The problem here is a surface with two characters. The target is a DNA polymerase, beta-like protein region from Bacteria, and the site offers greasy side chains lying close to both acids and lysines. A binder has to bury the first without leaving the second unpaired. The starting point is an antibody Fv, a heavy-chain and a light-chain variable domain. All structures and outcomes described here are computed, drawn from a model's own judgement of the interface, and nothing has been measured.

Target sequence: MDKNTVITAIIFFEKCLTDKGINISKIILFGSYANGTPDNESDVDLVIVSNDFDGKNIFERATLTKEAEILTIKKYLIPLDIITFSDKEFESQSINGEIIYDKTKKAA

Starting antibody, numbered sequentially along each chain: VH: EVQLVESGGGLVKPGGSLKLSCAASGFNLGFYYLSWVRQTPEKRLELVAHIQGLGGPTYYPDTVKGRFTISRDNAKNTLYLQMSSLKSEDTAMYYCTRLHNGSALGQYWGQGTTLTVSS VL: DIVMTQSHKFMSTSVGDRVSITCKASQDVDAWRAWYQQRPGQSPKLLIYSDDLRFTGVPDRFTGSGSGTDFTFTISSVQAEDLAVYYCQQSTESSLTFGGGTKLEIK

This is the structural model for those sequences.
Amino acid sequence: MDKNTVITAIIFFEKCLTDKGINISKIILFGSYANGTPDNESDVDLVIVSNDFDGKNIFERATLTKEAEILTIKKYLIPLDIITFSDKEFESQSINGEIIYDKTKKAA
Amino acid sequence: EVQLVESGGGLVKPGGSLKLSCAASGFNLGFYYLSWVRQTPEKRLELVAHIQGLGGPTYYPDTVKGRFTISRDNAKNTLYLQMSSLKSEDTAMYYCTRLHNGSALGQYWGQGTTLTVSS
Amino acid sequence: DIVMTQSHKFMSTSVGDRVSITCKASQDVDAWRAWYQQRPGQSPKLLIYSDDLRFTGVPDRFTGSGSGTDFTFTISSVQAEDLAVYYCQQSTESSLTFGGGTKLEIK
């Protein structure tokens, strides 16, 4: 699957999340698709940053993101792998990836 | 490519201790939920422990709680399972898994390492 | 803990047949379910997850269905390489419990 199709799917995924009321701070594509080294079995690796994840365990976070993930996988037939961080968890991280969505950049 | 390679299994007497290792490659171990799952001689699959890569909570079922400790060394990209007070019921093939973060399902599995607890 | 029950430990079939393996959860697990295949001498492999999505590279002869507490895994036309043990699993809670497994045998 080419990177342009992957980016289109990520944009759709972002819209599905925001339509469900999730306040997304960032979406970051990382791993093989970000590095230009994907193979046929490569996942689309995403970091999703939101304060809506703060104080929630993996199962509570999955409830917030599952419908958007399912809709995106069914529409684009891509193998998503989603990592969720709160804004606090993300502040201490150094993610080597490509920012696909950033809330701070849509204000102008 | 994602790879998980378990090691450290062996034969141990009841009451003994053993530490399993899982060498990870192709991904940053610190960003993923990871687990140990064991397969008994009866071919039943049982979760043993899971850990979030960013220092989130650990989980243990009651059957191993207090006896087993899951941990990781992000600098070595390695997951561990420290086992103590071993019982014959702990005899199994132990698999290291990387969980799919959106569903907590075992997306990648290693080849396994065998623990036998016998007198 | 949520108990996952596969009522059949063994099922016998022939190449080309349609076969269905069932799993029952002790409480509602919604879409948070999976099916694994374990061929002889191999590690388990995720086939079906979440709302019956096929994992990457899984042939479309493998399908999942059902809801709530009752789930079915179907192979529409059995192939020789489908000889394996099949496990269901729930992922609604931390226990991540598995069914007992169903071994598919080829006559």
């Amino acid at each position: 699957m080419d990177k342009n199709t992957v980016i289109t799917a990520i944009i759709f995924f972002e819209k599905c999340l925001t339509d469900k009321g999730i306040n997304i701070s960032k979406i970051i594509l990382f791993g093989s698709y970000a590095n230009g080294t994907p193979d046929n079995e490569s996942d689309v690796d995403l970091v999703i940053v939101s304060n809506d994840f703060d104080g929630k365990n993996i199962f509570e976070r999955a409830t917030l993101t599952k419908e958007a993930e399912i809709l995106t996988i069914k529409k684009y037939l891509i193998p998503l792998d989603i990592i969720t961080f709160s804004d606090k968890e993300f502040e201490s991280q150094s993610i080597n990836g490509e920012i696909i969505y950033d809330k701070t950049k849509k204000a102008a | 490519e994602v790879q998980l390679v378990e090691s450290g299994g062996g034969l141990v007497k009841p009451g003994g201790s053993l530490k399993l290792s899982c060498a990870a490659s192709g991904f940053n171990l610190g960003f993923y939920y990871l687990s140990w799952v064991r397969q008994t001689p009866e071919k039943r699959l049982e979760l043993v422990a899971h850990i979030q890569g960013l220092g989130g909570p650990t989980y243990y079922p009651d059957t191993v709680k207090g006896r087993f400790t899951i941990s990781r060394d992000n600098a070595k990209n390695t997951l561990y399972l420290q086992m103590s007070s071993l019982k014959s019921e702990d005899t199994a093939m132990y698999y290291c898994t990387r969980l799919h973060n959106g569903s907590a399902l075992g997306q990648y599995w290693g080849q396994g390492t065998t623990l036998t607890v016998s007198s | 803990d949520i108990v996952m029950t596969q009522s059949h430990k063994f099922m016998s079939t022939s190449v080309g047949d349609r076969v269905s393996i069932t799993c029952k959860a002790s409480q509602d697990v919604d879409a948070w379910r999976a099916w694994y295949q374990q061929r002889p001498g191999q590690s388990p492999k995720l086939l079906i997850y979440s709302d019956d999505l096929r994992f990457t590279g899984v042939p479309d002869r493998f399908t999942g269905s059902g809801s709530g507490t009752d789930f079915t895994f179907t192979i529409s036309s059995v192939q020789a390489e489908d000889l394996a043990v099949y496990y269901c699993q729930q992922s609604t809670e931390s226990s991540l419990t598995f069914g007992g497994g169903t071994k598919l045998e080829i006559k």

On the target, Ile58, Phe59, Ile82, Ile83, Phe85 and Ile95 supply the greasy surface, Asp43, Glu69 and Asp81 the negative charge, and Lys66 and Lys74 the positive charge. In the starting model, heavy-chain Phe31, Tyr32, Tyr33 and Leu54 cover Ile83, Phe85, Ile95 and Ile58, while heavy-chain Arg98 pairs with Asp81. The light chain places Trp32 against Ala62, Thr63 and Lys66, Leu53 against Ile73 and Lys74, and Asp51 in a salt bridge with Lys74. This antibody is the first current lead.

The first variant combines heavy-chain Tyr33→Ile + Tyr108→Arg with light-chain Thr92→Ile + Ser94→Phe. Tyr33 packs against target Ile58 and Ser94 against Phe59; Tyr108 and Thr92 make only marginal contact. Relative to the current lead, the four mutations together are predicted to leave complex formation with the target unaffected, so the lead stands. Ile33 keeps Ile58, and Phe94 reaches Asn57 as well as Phe59. Light-chain Asp30 gains a salt bridge with Lys66, but Trp32 loses Thr63. Probably these small gains and losses offset one another.

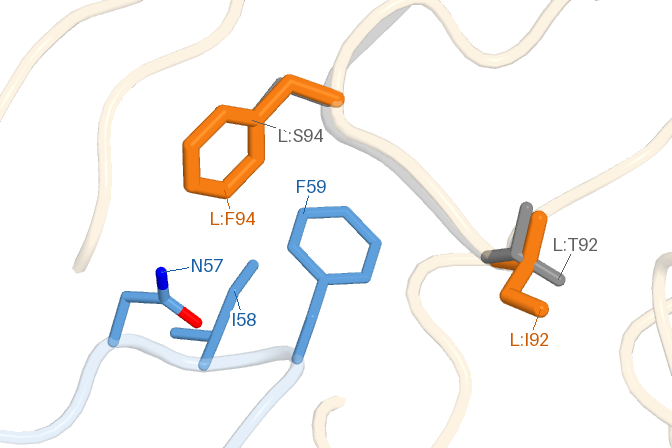
Light-chain Ser94→Phe and Thr92→Ile beside target Asn57, Ile58 and Phe59, with the old side chains in gray, the new ones in orange and the target's residues in blue. Here and below, any dashes link polar atoms that lie close in one sampled model; the text goes by what most predictions agree on, which may be fewer bonds.

The next variant, built on the same lead, carries heavy-chain Arg98→His + Ala104→Val and light-chain Trp32→Val + Leu53→Phe. Arg98 pairs with Asp81, Ala104 packs on Ile58 and Phe59, and the two light-chain residues cover the helix that carries Lys66 and Lys74. On this prediction, the set would make binding no different, and it is set aside. The modelled pose shifts. His98 keeps a hydrogen bond to Asp81, Val104 loses steady contact, and Val32 retains only Lys66, while Phe53 adds Ile70 to Ile73 and Lys74. The larger greasy ring at position 53 may make up for some of what is lost elsewhere.

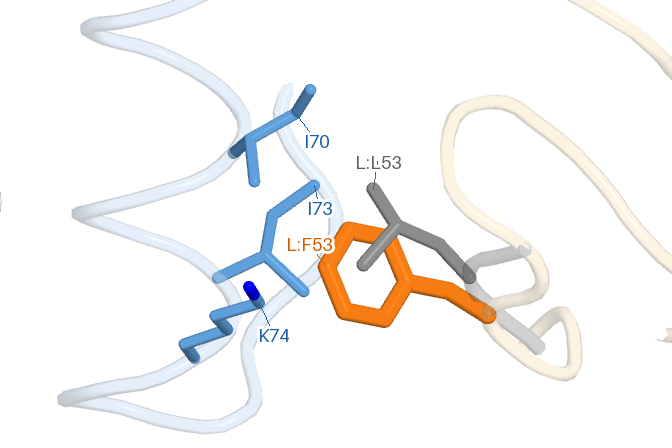
Light-chain Leu53→Phe beside target Ile70, Ile73 and Lys74.

A smaller variant pairs heavy-chain Tyr33→Leu with light-chain Thr92→Ile. Tyr33 again starts on Ile58, and Thr92 sits at the margin of Phe59. If the binder is given both mutations, it will likely bind the target no differently, and the lead is kept. Leu33 still packs on Ile58, joined by heavy-chain Gln52, and Ile92 stays marginal. The likely reason is that one greasy side chain can stand in for another against an isoleucine.

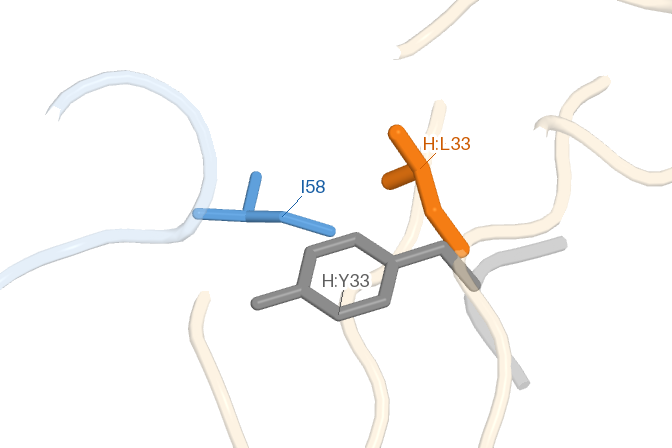
Heavy-chain Tyr33→Leu beside target Ile58.

Another variant joins heavy-chain Phe31→Tyr + Tyr33→Leu + Leu54→Ile with light-chain Glu93→Ser. Phe31 packs on Ile83, Phe85 and Ile95, Leu54 packs on Phe85, and Glu93 lies at the edge of Phe59. Relative to the current lead, this combination is expected to leave complex formation with the target unaffected, and none of it is adopted. The Tyr31 side chain gains a hydrogen bond to the backbone of Ser94 but keeps only Ile95 of its greasy partners, and Ile54 slips off Phe85. A polar gain set against lost greasy packing would fit the flat result.

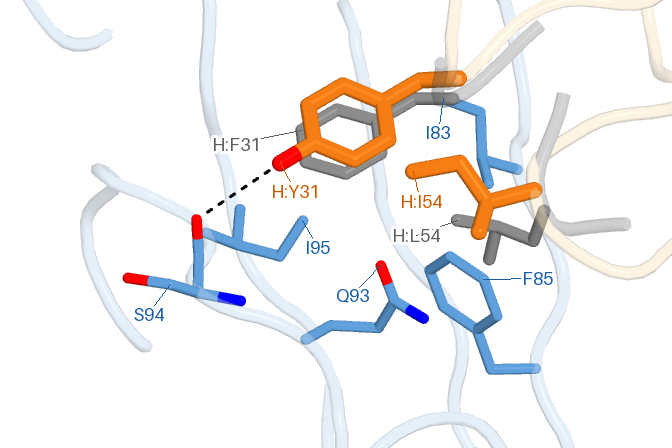
Heavy-chain Phe31→Tyr and Leu54→Ile beside target Ile83, Phe85, Gln93, Ser94 and Ile95.

Phe31→Tyr returns in the following variant, now with heavy-chain Gln52→Glu + Gly102→Thr and light-chain Ala31→Asn. Gln52 and Ala31 have no steady partner, while Gly102 offers a backbone hydrogen bond to Lys66. On this prediction, the four mutations together would make binding stronger, and all of them enter the current lead. Tyr31 packs on Phe85, Gln93 and Ile95 and bonds to the Ser94 backbone. Glu52 now packs on Asn57, and Thr102 hydrogen-bonds to Glu69 and packs on Ile82. Side chains now work where there was little or none, though no single mutation can claim the gain.

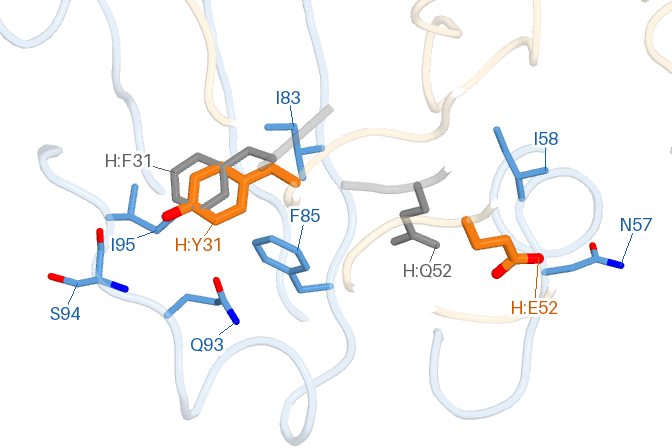
Heavy-chain Phe31→Tyr and Gln52→Glu beside target Asn57, Ile58, Ile83, Phe85, Gln93, Ser94 and Ile95.

From this lead, a variant makes three heavy-chain mutations, Tyr32→Trp + Glu52→Gln + Leu54→Arg. Tyr32 packs on Ile83, Glu52 on Asn57, and Leu54 on Phe85 and Glu89. If the binder is given all three, it will likely bind the target worse, and the lead is unchanged. Trp32 spreads over Phe30, Asp81 and Ile83, and Arg54 touches Phe85 and Gln93, but Gln52 loses its contact. The model counts several new contacts here, so contacts alone don't explain the result; a charged side chain against greasy Phe85 may be part of it.

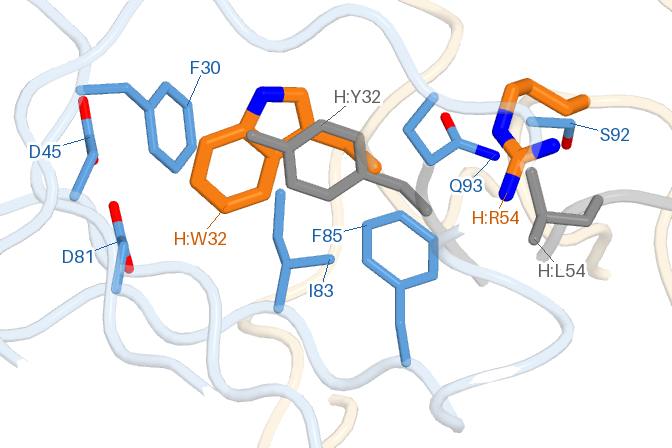
Heavy-chain Tyr32→Trp and Leu54→Arg beside target Phe30, Asp45, Asp81, Ile83, Phe85, Ser92 and Gln93.

The next variant takes heavy-chain Tyr33→Val + His100→Met and light-chain Glu93→Ile. Tyr33 packs on Ile58, His100 hydrogen-bonds to Glu69, and Glu93 stays at the fringe of Phe59. Relative to the current lead, the trio is predicted to favor complex formation with the target, and it is adopted whole. Val33 holds Ile58, while Met100 has no steady partner. Elsewhere, heavy-chain His50 packs on Phe59, Gln107 hydrogen-bonds to Asp43, and Tyr31 trades its Ser94 bond for one to Gln93. These neighboring gains may outweigh the lost bond to Glu69, but the three mutations aren't separated.

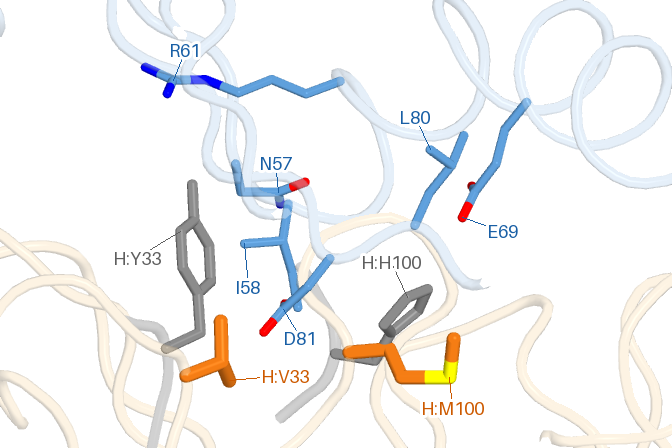
Heavy-chain Tyr33→Val and His100→Met beside target Asn57, Ile58, Arg61, Glu69, Leu80 and Asp81.

Attention moves to the light chain with Ser50→Asp + Leu53→Glu + Leu96→Met. Ser50 packs on Ile70, Leu53 on Ile73 and Lys74, and Leu96 on Phe59. On this prediction, the three mutations would make binding weaker, and the lead is retained. The acids do find the lysines: Asp50 forms a salt bridge with Lys66, and Glu53 with Lys74. Yet Glu53 leaves Ile73, Met96 loses Phe59, and heavy-chain Tyr31 gives up Phe85 and Gln93. It seems that added charge pairs don't repay the lost packing.

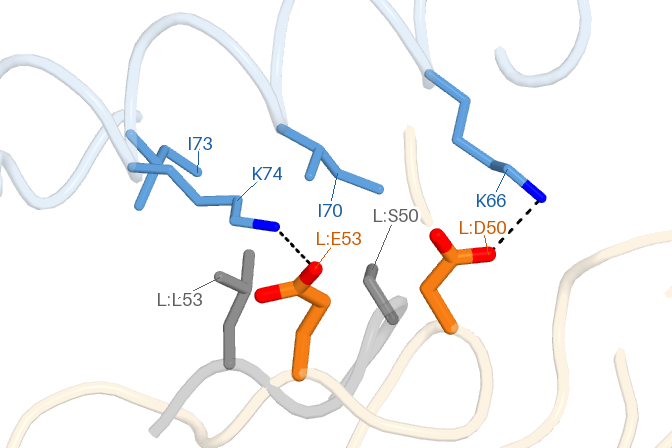
Light-chain Ser50→Asp and Leu53→Glu beside target Lys66, Ile70, Ile73 and Lys74.

A gentler light-chain variant carries Asp51→Glu + Thr92→Asp. Asp51 packs on Ile70 and Lys74 and forms a salt bridge with Lys74; Thr92 remains marginal to Phe59. If the binder is given this pair, it will likely bind the target no differently, and neither mutation is kept. Glu51 preserves both the salt bridge and the Ile70 contact, while light-chain Asn31 loses a hydrogen bond to Lys66. Keeping the negative charge opposite Lys74 probably accounts for the small effect.

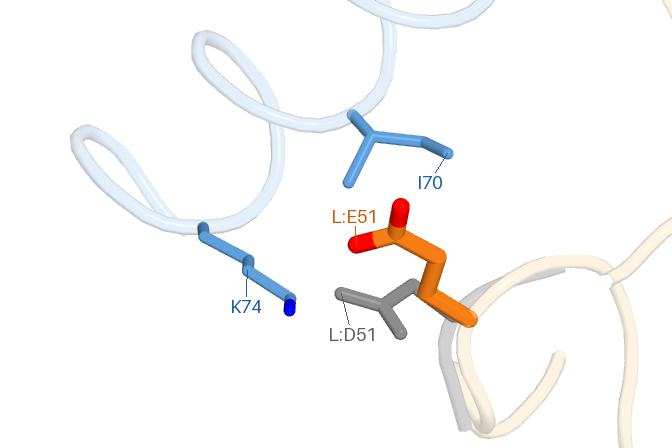
Light-chain Asp51→Glu beside target Ile70 and Lys74.

Position 100 comes up again in a variant with heavy-chain Met100→Arg + light-chain Ser94→Pro. Met100 has no steady contact, and Ser94 packs on Phe59. Relative to the current lead, the pair is predicted to favor complex formation with the target, and both mutations are retained. Arg100 forms a salt bridge with Glu69, and its side chain hydrogen-bonds to the backbone of Leu80; Pro94 stays on Phe59. The likely reason is a positive charge placed among the target's acids, although the contribution of Pro94 isn't isolated.

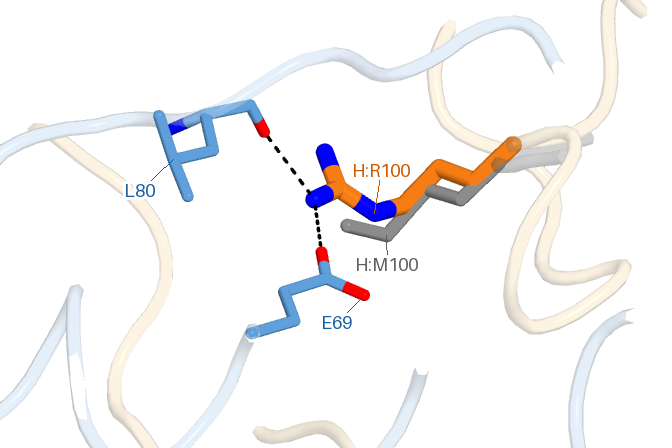
Heavy-chain Met100→Arg beside target Glu69 and Leu80.

Four heavy-chain mutations follow: Gly53→Pro + Gly55→Ser + Ala104→Leu + Gly106→Ile. The three glycines have no steady contact, and Ala104 packs on Phe59. On this prediction, the set would make binding stronger, and all four join the current lead. Leu104 covers Ile58, Phe59 and Ala62, and Pro53 reaches Ile58, whereas Ser55 and Ile106 still touch nothing steadily. Arg100 exchanges Glu69 for Asp43. Fuller greasy cover around Ile58 and Phe59 is a reasonable explanation, with the credit still shared.

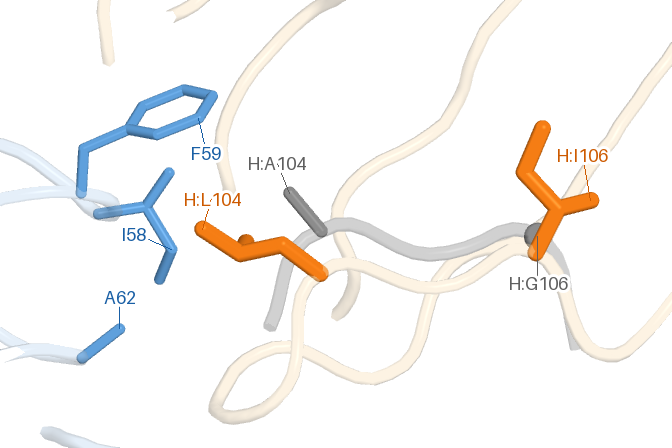
Heavy-chain Ala104→Leu and Gly106→Ile beside target Ile58, Phe59 and Ala62.

A variant then combines heavy-chain Arg100→Asp + Gln107→Ala with light-chain Asp51→Ala + Leu96→Phe. Arg100 pairs with Asp43, Gln107 hydrogen-bonds to Asp43, Asp51 pairs with Lys74, and Leu96 packs on Phe59. If the binder is given all four, it will likely bind the target worse, and the lead stays as it is. Asp100 lies near Glu69 and Asp81, and the other three new residues have no steady contact. Light-chain Asp52 takes over the pairing with Lys74. Repulsion between like charges at position 100 probably contributes.

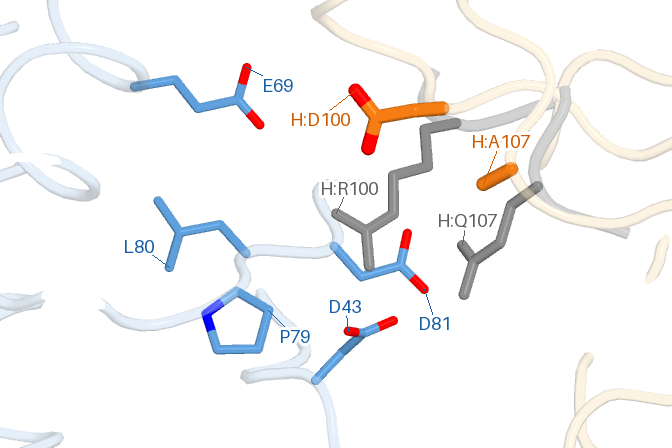
Heavy-chain Arg100→Asp and Gln107→Ala beside target Asp43, Glu69, Pro79, Leu80 and Asp81.

The same region is tested with heavy-chain Arg98→Lys + Arg100→Phe and light-chain Asn31→Gln. Arg98 pairs with Asp81, Arg100 with Asp43, and Asn31 hydrogen-bonds to Lys66. Relative to the current lead, these mutations are predicted to leave complex formation with the target unaffected, and they are not adopted. Lys98 keeps the salt bridge to Asp81, Phe100 only skims Leu80 and Asp81, and Gln31 packs on Lys66 and Ile70. Heavy-chain Asn101 gains a hydrogen bond to the Ile82 backbone, which may help offset the loss of Arg100.

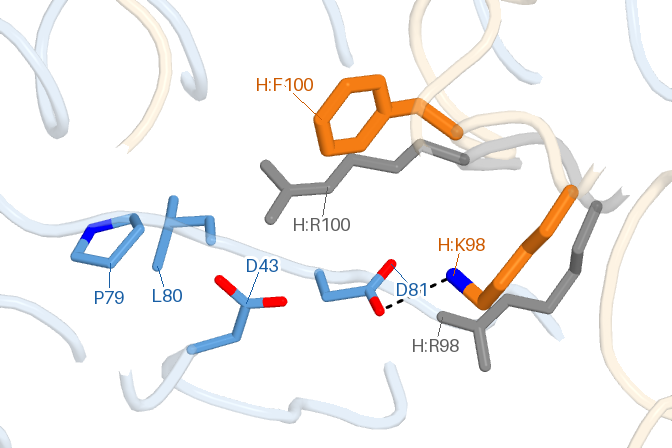
Heavy-chain Arg98→Lys and Arg100→Phe beside target Asp43, Pro79, Leu80 and Asp81.

Next come heavy-chain Glu52→Leu + light-chain Ile93→Arg. Glu52 packs on Asn57 and Ile58, and its side chain hydrogen-bonds to the Ile58 backbone; Ile93 is marginal to Phe59. On this prediction, the pair would make binding weaker, and the lead is kept. Leu52 packs on Ile58 and Phe59 but its side chain can't form the hydrogen bond, a likely part of the cost. Arg93 remains marginal, while Leu104 loses Ile58 and light-chain Leu96 loses Phe59.

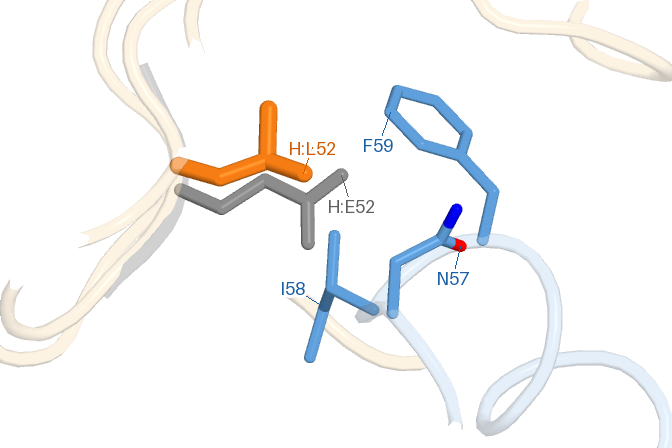
Heavy-chain Glu52→Leu beside target Asn57, Ile58 and Phe59.

A heavy-chain variant makes Tyr31→Arg + Glu52→Val + Arg100→Gln + Leu104→Met. Tyr31 packs on Ile83, Phe85, Gln93 and Ile95, and Leu104 on Ile58, Phe59 and Ala62. If the binder is given all four, it will likely bind the target far worse, and the lead holds. Arg31 loses Phe85 and Gln93, Val52 keeps only Ile58, Gln100 gives up the salt bridge with Asp43, and Met104 loses Ala62. Several anchors weaken at once, which plausibly explains the size of the drop without singling out one of them.

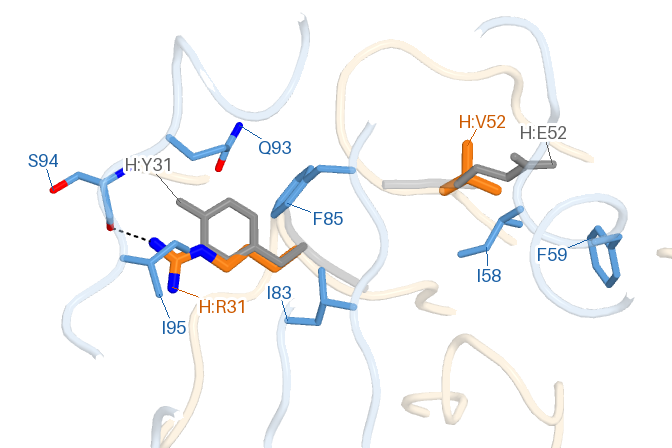
Heavy-chain Tyr31→Arg and Glu52→Val beside target Ile58, Phe59, Ile83, Phe85, Gln93, Ser94 and Ile95.

Larger side chains appear in heavy-chain Glu52→Phe + Asn101→Trp + Leu104→Val with light-chain Pro94→Tyr, although Val104 is smaller. Asn101 packs on Ile58 and Pro94 on Phe59. Relative to the current lead, the set is predicted to strongly disfavor complex formation with the target, and it is dropped. Trp101 touches Ile58, Arg61 and Thr84, and Tyr94 reaches Asn57, Ile58 and Phe59, but Val104 keeps only Phe59 and Phe52 only Ile58. The new contacts don't account for so large a loss; crowding by the bulky rings is one possibility.

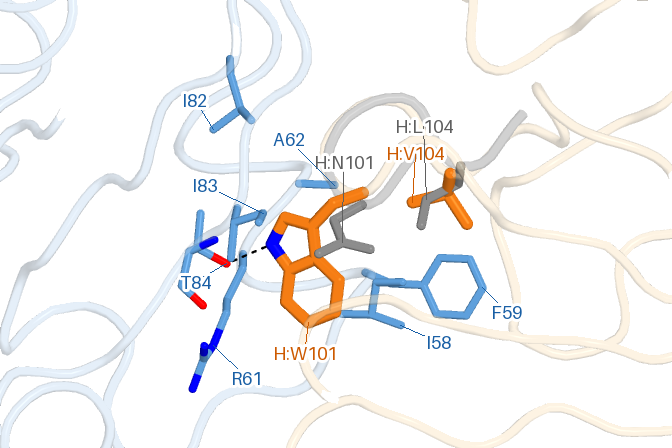
Heavy-chain Asn101→Trp and Leu104→Val beside target Ile58, Phe59, Arg61, Ala62, Ile82, Ile83 and Thr84.

Acids are introduced by heavy-chain Leu54→Glu + Asn101→Asp and light-chain Leu53→Asp. Heavy-chain Leu54 packs on Phe85 and Glu89, Asn101 on Ile58, and light-chain Leu53 on Ile73 and Lys74. On this prediction, the three mutations would make binding far weaker, and the lead is unchanged. Asp101 hydrogen-bonds to Thr84 and light-chain Asp53 pairs with Lys74, but Glu54 falls away from Phe85 and Asp53 from Ile73. Most likely, the polar gains can't replace the lost greasy packing.

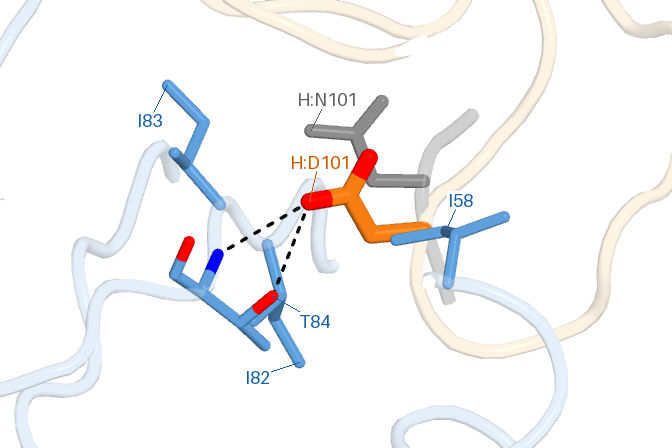
Heavy-chain Asn101→Asp beside target Ile58, Ile82, Ile83 and Thr84.

The current lead at this point is the best design overall, predicted to bind far better than the starting antibody. It carries heavy-chain Phe31→Tyr + Tyr33→Val + Gln52→Glu + Gly53→Pro + Gly55→Ser + His100→Arg + Gly102→Thr + Ala104→Leu + Gly106→Ile and light-chain Ala31→Asn + Glu93→Ile + Ser94→Pro.

Best design: VH: EVQLVESGGGLVKPGGSLKLSCAASGFNLGYYVLSWVRQTPEKRLELVAHIEPLSGPTYYPDTVKGRFTISRDNAKNTLYLQMSSLKSEDTAMYYCTRLRNTSLLIQYWGQGTTLTVSS VL: DIVMTQSHKFMSTSVGDRVSITCKASQDVDNWRAWYQQRPGQSPKLLIYSDDLRFTGVPDRFTGSGSGTDFTFTISSVQAEDLAVYYCQQSTIPSLTFGGGTKLEIK

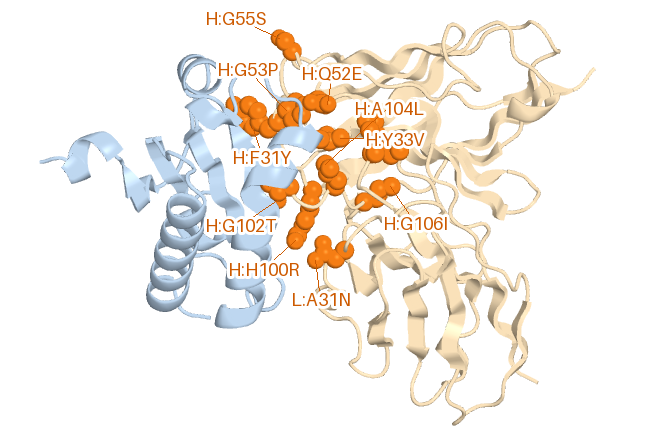
The whole modelled complex, target in pale blue and antibody in pale orange, with the side chains that differ from the starting antibody shown as orange spheres.

The predictions favor a binder that meets each part of this site in kind. Against Ile83, Phe85 and Ile95, heavy-chain position 31 suits an aromatic residue, with Tyr adding a hydrogen bond, and position 54 suits Leu; charged residues at either appear only in variants predicted to be worse. Around Ile58 and Phe59, Leu at heavy-chain 104 gives the fullest cover, and position 33 accepts several aliphatic side chains. Glu at heavy-chain 52 is worth keeping, since every replacement tried there falls in a weaker set.

Near Asp43, Glu69 and Asp81, the predictions favor a positive charge at heavy-chain 98 and 100. Neither is an absolute demand, because His98 and Phe100 occur in neutral sets, but an acid at 100 is best avoided. On the light chain, an acid at 51 suits Lys74, and a greasy residue at 53 suits Ile73. Leu96 and Pro94 suit Phe59. Acids at 53 look costly even when they pair with Lys74. Since nearly all these mutations were tested in groups, each preference is a lead for single-mutation tests, not a settled rule.